Mutating a nanobody against a bacterial VOC domain-containing protein

The target is a bacterial VOC domain-containing protein, with the sequence: MIKGIGHIALAVRDIEGVAAALCRTIGLPLPPIKTFPERRMKVALVEVGPVQLELLEDLSETGMIARHVAAHGNSIHHFCLITDAIDADLQELKQREVPLMDPVPREGLRGKRIAFISPELLKGIPIELSDP

The starting nanobody, numbered sequentially like the target, is: QVQLQESGGGLVQPGGSLRLSCTASESLDSIHTIGWYRQISGKERELVARIFRVGGIIDYSDSVKGRFTITRDNTKNTVYLQMNSLKRGDTAVYYCNALLVDGDIFEFIWGQGTQVTVSS

Modelled complex:
Amino acid sequence: MIKGIGHIALAVRDIEGVAAALCRTIGLPLPPIKTFPERRMKVALVEVGPVQLELLEDLSETGMIARHVAAHGNSIHHFCLITDAIDADLQELKQREVPLMDPVPREGLRGKRIAFISPELLKGIPIELSDP
Amino acid sequence: QVQLQESGGGLVQPGGSLRLSCTASESLDSIHTIGWYRQISGKERELVARIFRVGGIIDYSDSVKGRFTITRDNTKNTVYLQMNSLKRGDTAVYYCNALLVDGDIFEFIWGQGTQVTVSS
């Protein structure tokens, strides 16, 4: 069963400036910006109630997030729905012939099982399903 | 960045066969999903066939099941689409497509496309 939104991932350039502007504007504490060298990524997590705004900036000009920003500008990359029954949810989606990027769950960056629904479903908007 | 090189398109009579090839610039084992889409003139691009790395799962669209076969050759980093019993309705530009993933980040890579024309 879908339990709610876990995070909204935002692909950005200038994560420091974006995080500062966002947090100043909506009155939230500025989060630390963490660097993950093994993934070539900077990340900032802005907590908005139970939902995280996950800001992502590529360390490389040629990485996946950098290419996304080059094509679309600073923009939403995907959003994540928390489910307590990911295997059952995927089986039902397969039976309904919903386009899936991941027909079986795989390990996500947060150490939880995830699976993406194809962006084809929403005409360009990807949906991540994740264990709680 | 992964690059895809397609070949094998052309003109063929109804009932004939063609084999499309798509060679990836990196190992197929590093690609989450690879396969073929087509764009029939005046229509949106549609799935034809794809292979998921995990489990070796293969999807075919209903319109090509039993007529088309997708296979992979890991030693050549190449995916093939064998198209048999071709119909005029199979006329389209065929695109190789790869899905790359890194955790919860992903990217679709497209080839340039190859024209398949089924005509008398």
């Amino acid at each position: 069963m879908i339990k709610g939104i876990g995070h909204i991932a935002l692909a950005v350039r200038d994560i420091e400036g974006v995080a500062a502007a966002l947090c100043r504007t909506i009155g939230l504490p500025l989060p630390p910006i963490k660097t993950f060298p093994e993934r070539r990524m900077k990340v900032a997590l802005v907590e908005v109630g139970p939902v995280q705004l996950e800001l992502l900036e590529d360390l490389s000009e040629t990485g996946m997030i950098a290419r996304h920003v080059a094509a679309h500008g600073n923009s939403i990359h995907h959003f994540c729905l928390i489910t307590d029954a990911i295997d059952a949810d995927l089986q039902e989606l397969k039976q309904r012939e919903v386009p899936l990027m991941d027909p079986v769950p795989r390990e996500g960056l947060r150490g939880k099982r995830i699976a993406f629904i194809s962006p084809e479903l929403l005409k360009g908007i990807p949906i991540e399903l994740s264990d709680p | 960045q992964v690059q895809l090189q397609e070949s094998g398109g052309g003109l063929v009579q109804p009932g004939g066969s063609l084999r499309l090839s798509c060679t990836a610039s990196e190992s197929l084992d590093s690609i989450h999903t690879i396969g073929w889409y087509r764009q029939i003139s005046g229509k949106e691009r549609e799935l034809v066939a794809r292979i998921f790395r995990v489990g070796g799962i293969i999807d075919y669209s209903d319109s090509v099941k039993g007529r088309f076969t997708i296979t992979r050759d890991n030693t050549k980093n190449t995916v093939y689409l064998q198209m048999n019993s071709l119909k005029r309705g199979d006329t389209a530009v065929y695109y190789c497509n790869a899905l790359l993933v890194d955790g919860d980040i992903f990217e679709f890579i497209w080839g340039q496309g190859t024209q398949v024309t089924v005509s008398s």

All structures and outcomes here are model predictions, and none has been measured experimentally.

The first mutant combines R50K, D104Y, I105L and E107D. In the nanobody, R50 hydrogen-bonds to the backbone of target L100, D104 touches target L109, I105 rests on target M41, M64 and I65, and E107 pairs with target R67. Predicted binding is greatly reduced. No reliable complex emerges, so no single mutation can be blamed.

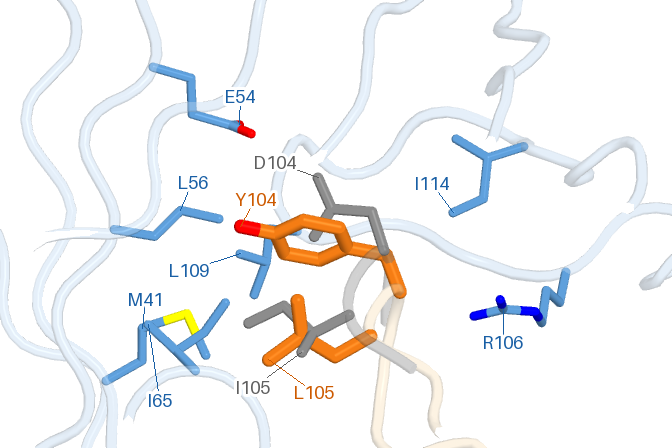
D104Y and I105L near target M41, I65 and L109, with old side chains gray, new ones orange and target residues blue. Throughout, dashed lines are the polar contacts of just the one model drawn; the text follows the consensus of the predictions, so the two can differ.

The starting design next receives L100S and D104R in CDR3. Nanobody L100 lies against target M64, and D104 sits near the acidic target residues E54 and E128. Computed binding goes down sharply. R104 forms salt bridges with both glutamates, but S100 hardly reaches the methionine and two neighboring contacts vanish. Lost packing may outweigh the matched charges.

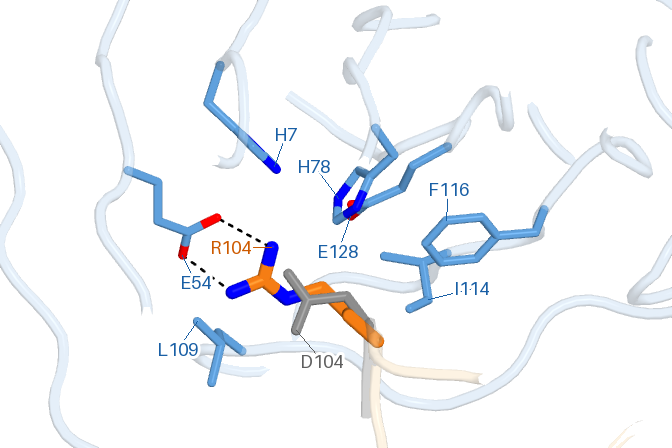
D104R among target H7, E54, F116 and E128.

Another mutant carries R50F, F52N, E107L and F108L. Besides the R50 and E107 contacts, this involves F52 on target P103 and F108 on target M101 and P119. It underperforms badly in silico, with no dependable pose. Phenylalanine and leucine cannot supply the original hydrogen bond and salt bridge, which may contribute.

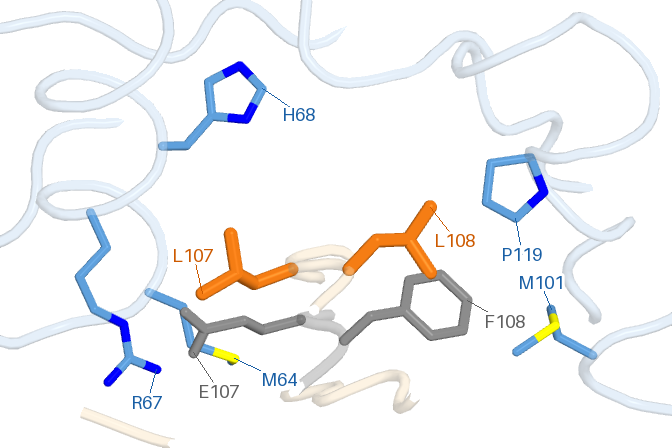
E107L and F108L near target M64, R67, M101 and P119.

H32Y, L100A, V101P and F106L follow. H32 in CDR1 hydrogen-bonds to target D102, nanobody L100 and V101 lie by target M64, and F106 nestles among target H77, M101, F116 and P126. The set is predicted to weaken binding severely, and its placement is uncertain. Smaller side chains could leave gaps, and proline could distort CDR3.

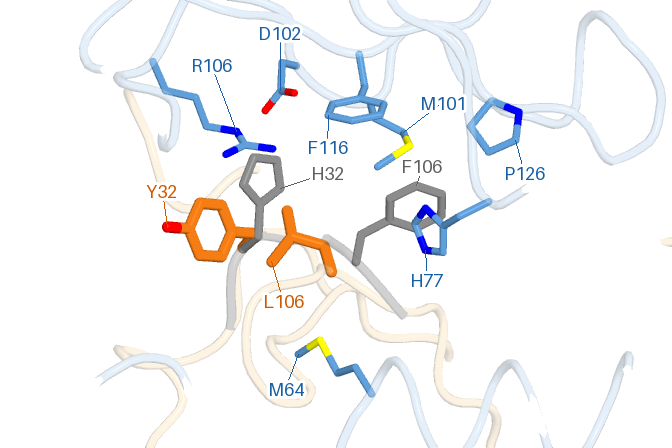
F106L and H32Y overlaid on the earlier pose, near target H77, D102 and F116.

L99M and I105T alter the residues lying on target M101 and on the target's M41, M64 and I65 patch, respectively. Computed binding goes down. M99 keeps its partner, but T105 retains only I65, suggesting that a small polar side chain covers this greasy patch poorly.

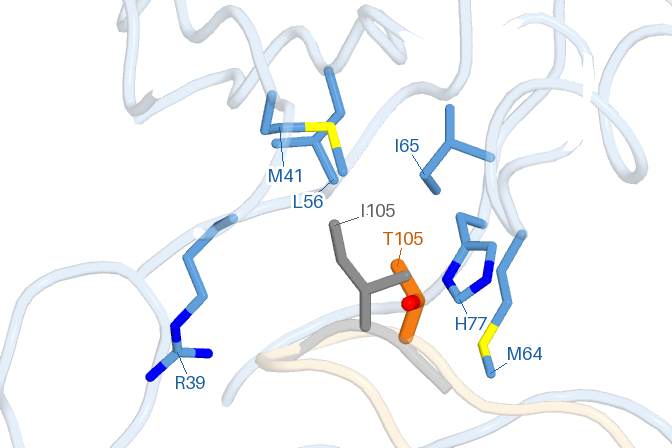
I105T beside target M41, M64 and I65.

The next pair is F52L and D104E, where F52 covers target P103 and D104 touches target L109. Predicted binding is improved, and this becomes the working design. L52 preserves the proline contact, while the longer E104 also reaches target H78 and F116, despite the like charges nearby. That added reach may explain the gain, although neither mutation is tested alone.

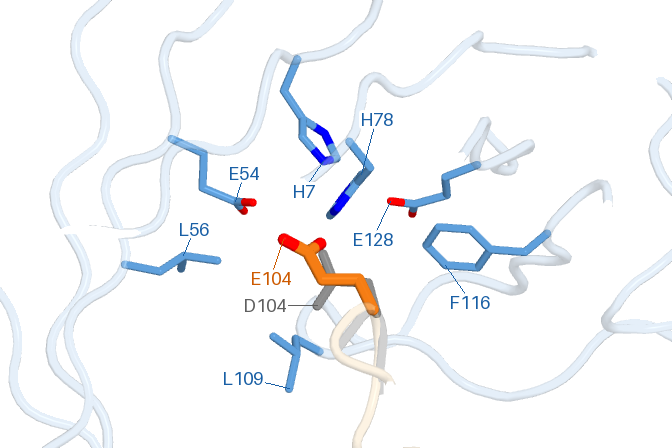
D104E among target E54, H78, L109, F116 and E128.

R50E and L100I change the CDR2 residue bonded to the target's L100 backbone and the CDR3 residue against target M64. They are predicted to destabilize the complex greatly, and the model finds no convincing arrangement. Glutamate cannot donate arginine's hydrogen bond, a plausible cause.

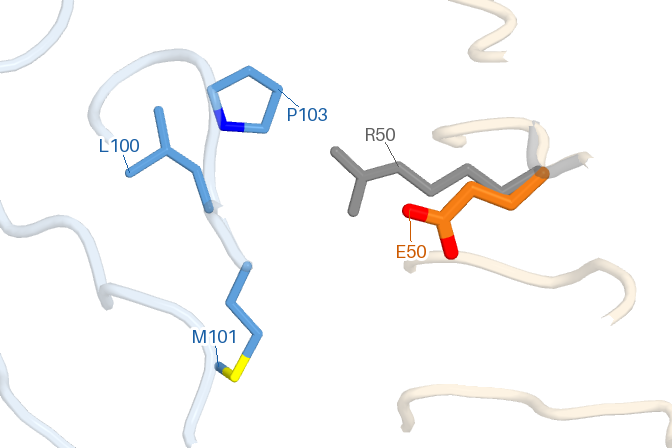
R50E overlaid on the earlier pose, beside target L100, M101 and P103.

G55E and L100V replace a CDR2 glycine with no consistent target contact and the leucine on target M64. This mutant outperforms the working design in silico and replaces it. V100 still meets the methionine, while E55 only grazes target V104. The contacts do not clearly explain the gain.

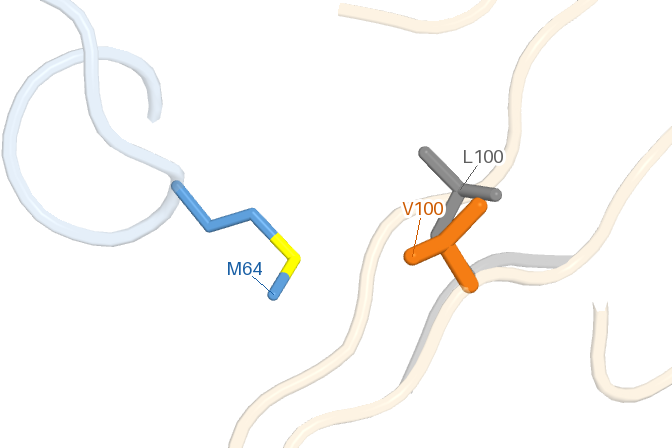
L100V next to target M64.

H32K and F108Y come next, altering the hydrogen bond to target D102 and the ring on target M101 and P119. Predicted binding falls steeply. K32 forms a salt bridge with that aspartate but approaches the positive target R106. Y108 loses the methionine contact, and the nanobody's R50 hydrogen bond disappears. Repulsion and this lost bond may cost more than the bridge returns.

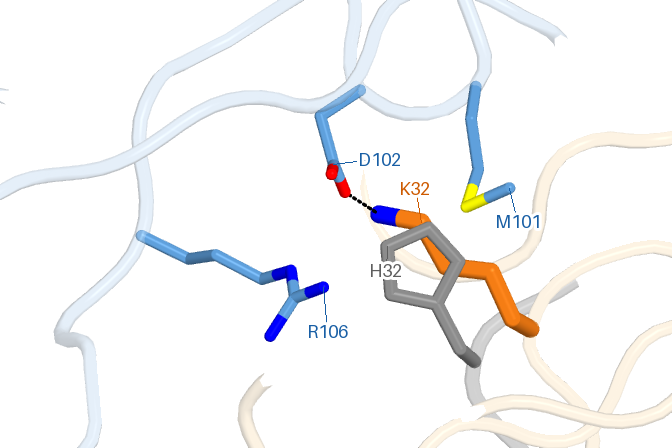
H32K near target M101, D102 and R106.

R50L, E104D, F106M and F108Y together change the backbone-binding arginine, the glutamate on target H78 and F116, and both phenylalanines around target M101 and P119. Computed binding drops heavily, leaving no trustworthy pose. Several anchors are probably disturbed at once.

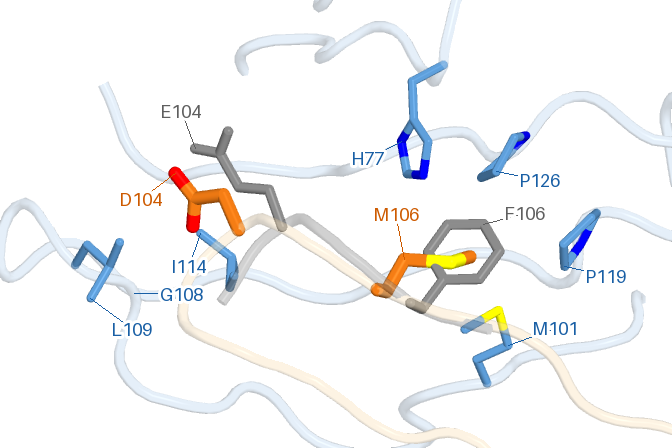
E104D and F106M near target H77, M101, L109 and P126.

In the mutant with L99W and D102R, the original leucine touches target M101 and the aspartate forms a salt bridge with target R39. Predicted binding is much reduced. W99 keeps the methionine contact, but R102 loses the bridge and lies near target R40. A positive charge likely suits this basic stretch poorly.

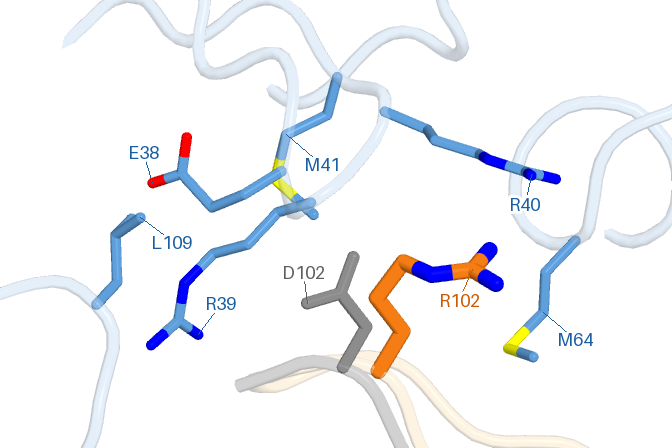
D102R beside target R39 and R40.

L99V and D102T revisit the same contacts with target M101 and R39. These too are predicted to weaken binding greatly. V99 keeps its partner, and T102 bonds to the backbone of target R39 and touches target M64. A neutral hydrogen bond apparently cannot replace the charge pair, though valine may share the blame.

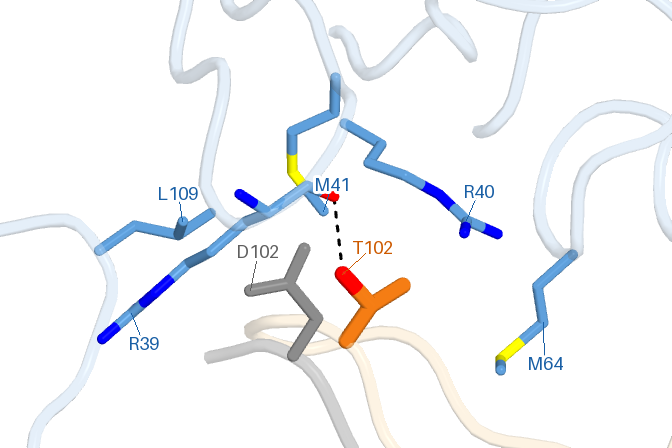
D102T near target R39, R40 and M64.

V100I and E104V modify the residues against target M64 and against target H78 and F116. The pair underperforms by a wide margin in silico. Both new side chains retain those contacts, and nanobody V104 removes the like-charge pairing with target E54 and E128. The contacts offer no clear explanation, but removing apparent repulsion is evidently no guarantee of a gain.

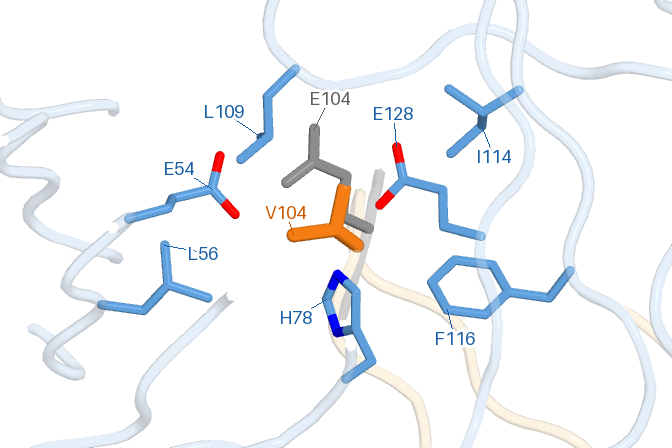
E104V among target E54, H78, F116 and E128.

S30D, L99I, V101A and G103L are then combined. S30 has no regular partner, L99 touches target M101, nanobody V101 leans on target R106, and G103 bonds to that arginine's backbone. The combination is predicted to strengthen binding and becomes the working design. D30 remains free, I99 keeps its contact, and A101 touches only lightly. L103 preserves the backbone bond and adds packing against target R39, G108 and L109. Nanobody E104 now bonds to the backbone of target L109, and framework Y37 meets target E120. Filling the space beside the glycine may help, though the credit cannot be divided.

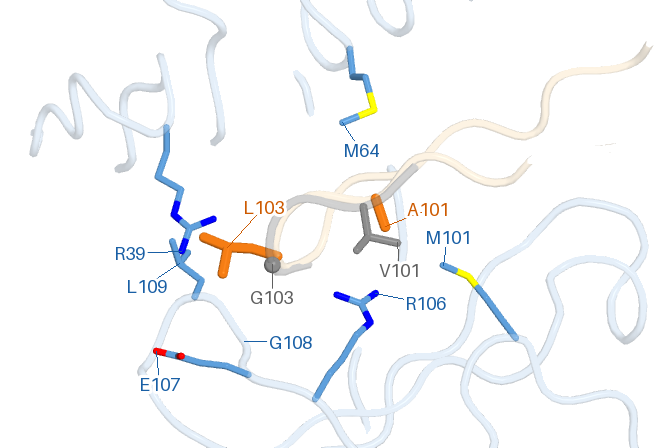
G103L and V101A near target R39, R106, G108 and L109.

R50I, I99L, L103G and E104P alter the bond to target L100, the contact with target M101, the new leucine packing, and a glutamate that now also engages target H7 and R110. Computed binding goes down drastically, and no credible complex forms. Isoleucine and proline cannot make the polar side-chain contacts they displace, which probably contributes.

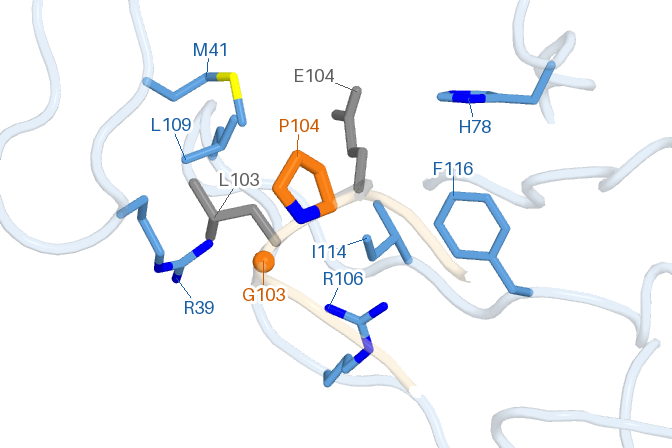
E104P and L103G near target R39, R106, L109 and F116.

The best design carries S30D, F52L, G55E, L99I, L100V, V101A, G103L and D104E, and its predicted binding is far better than at the start. Its sequence is: QVQLQESGGGLVQPGGSLRLSCTASESLDDIHTIGWYRQISGKERELVARILRVEGIIDYSDSVKGRFTITRDNTKNTVYLQMNSLKRGDTAVYYCNAIVADLEIFEFIWGQGTQVTVSS

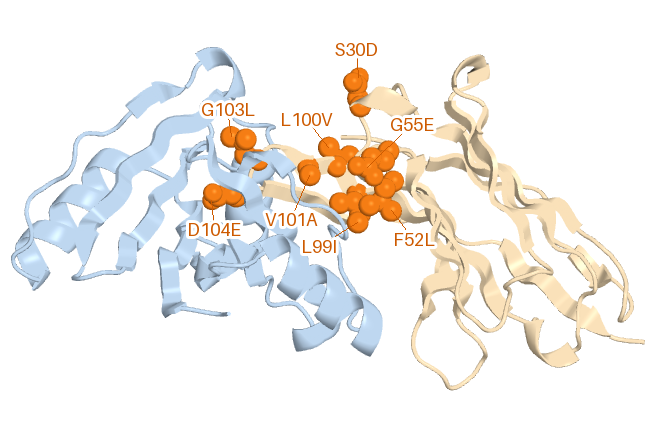
The final complex, with the target pale blue, the nanobody pale orange and the changed side chains as orange spheres.

Against this target, the predictions favor a largely hydrophobic CDR3 held by a few polar contacts. Nanobody I99 and F106 cover target M101, with F106 also reaching target H77, F116 and P126. Nanobody V100 and I105 cover target M64, L103 lies against target L109, and F108 rests on target P119. Acidic side chains are favored at nanobody positions 102, 104 and 107, facing target R39, R110 and R67, with glutamate's length apparently useful at 104. Outside CDR3, they favor H32 beside target D102, leucine at 52 on target P103, and R50 on the target backbone. Every mutant lacking R50 loses its pose, although each carries other mutations too.

The predictions argue against small polar residues at nanobody positions 100 and 105, against removing the negative charge at 102 or 104, and against accepting a new salt bridge at the expense of existing packing and hydrogen bonds.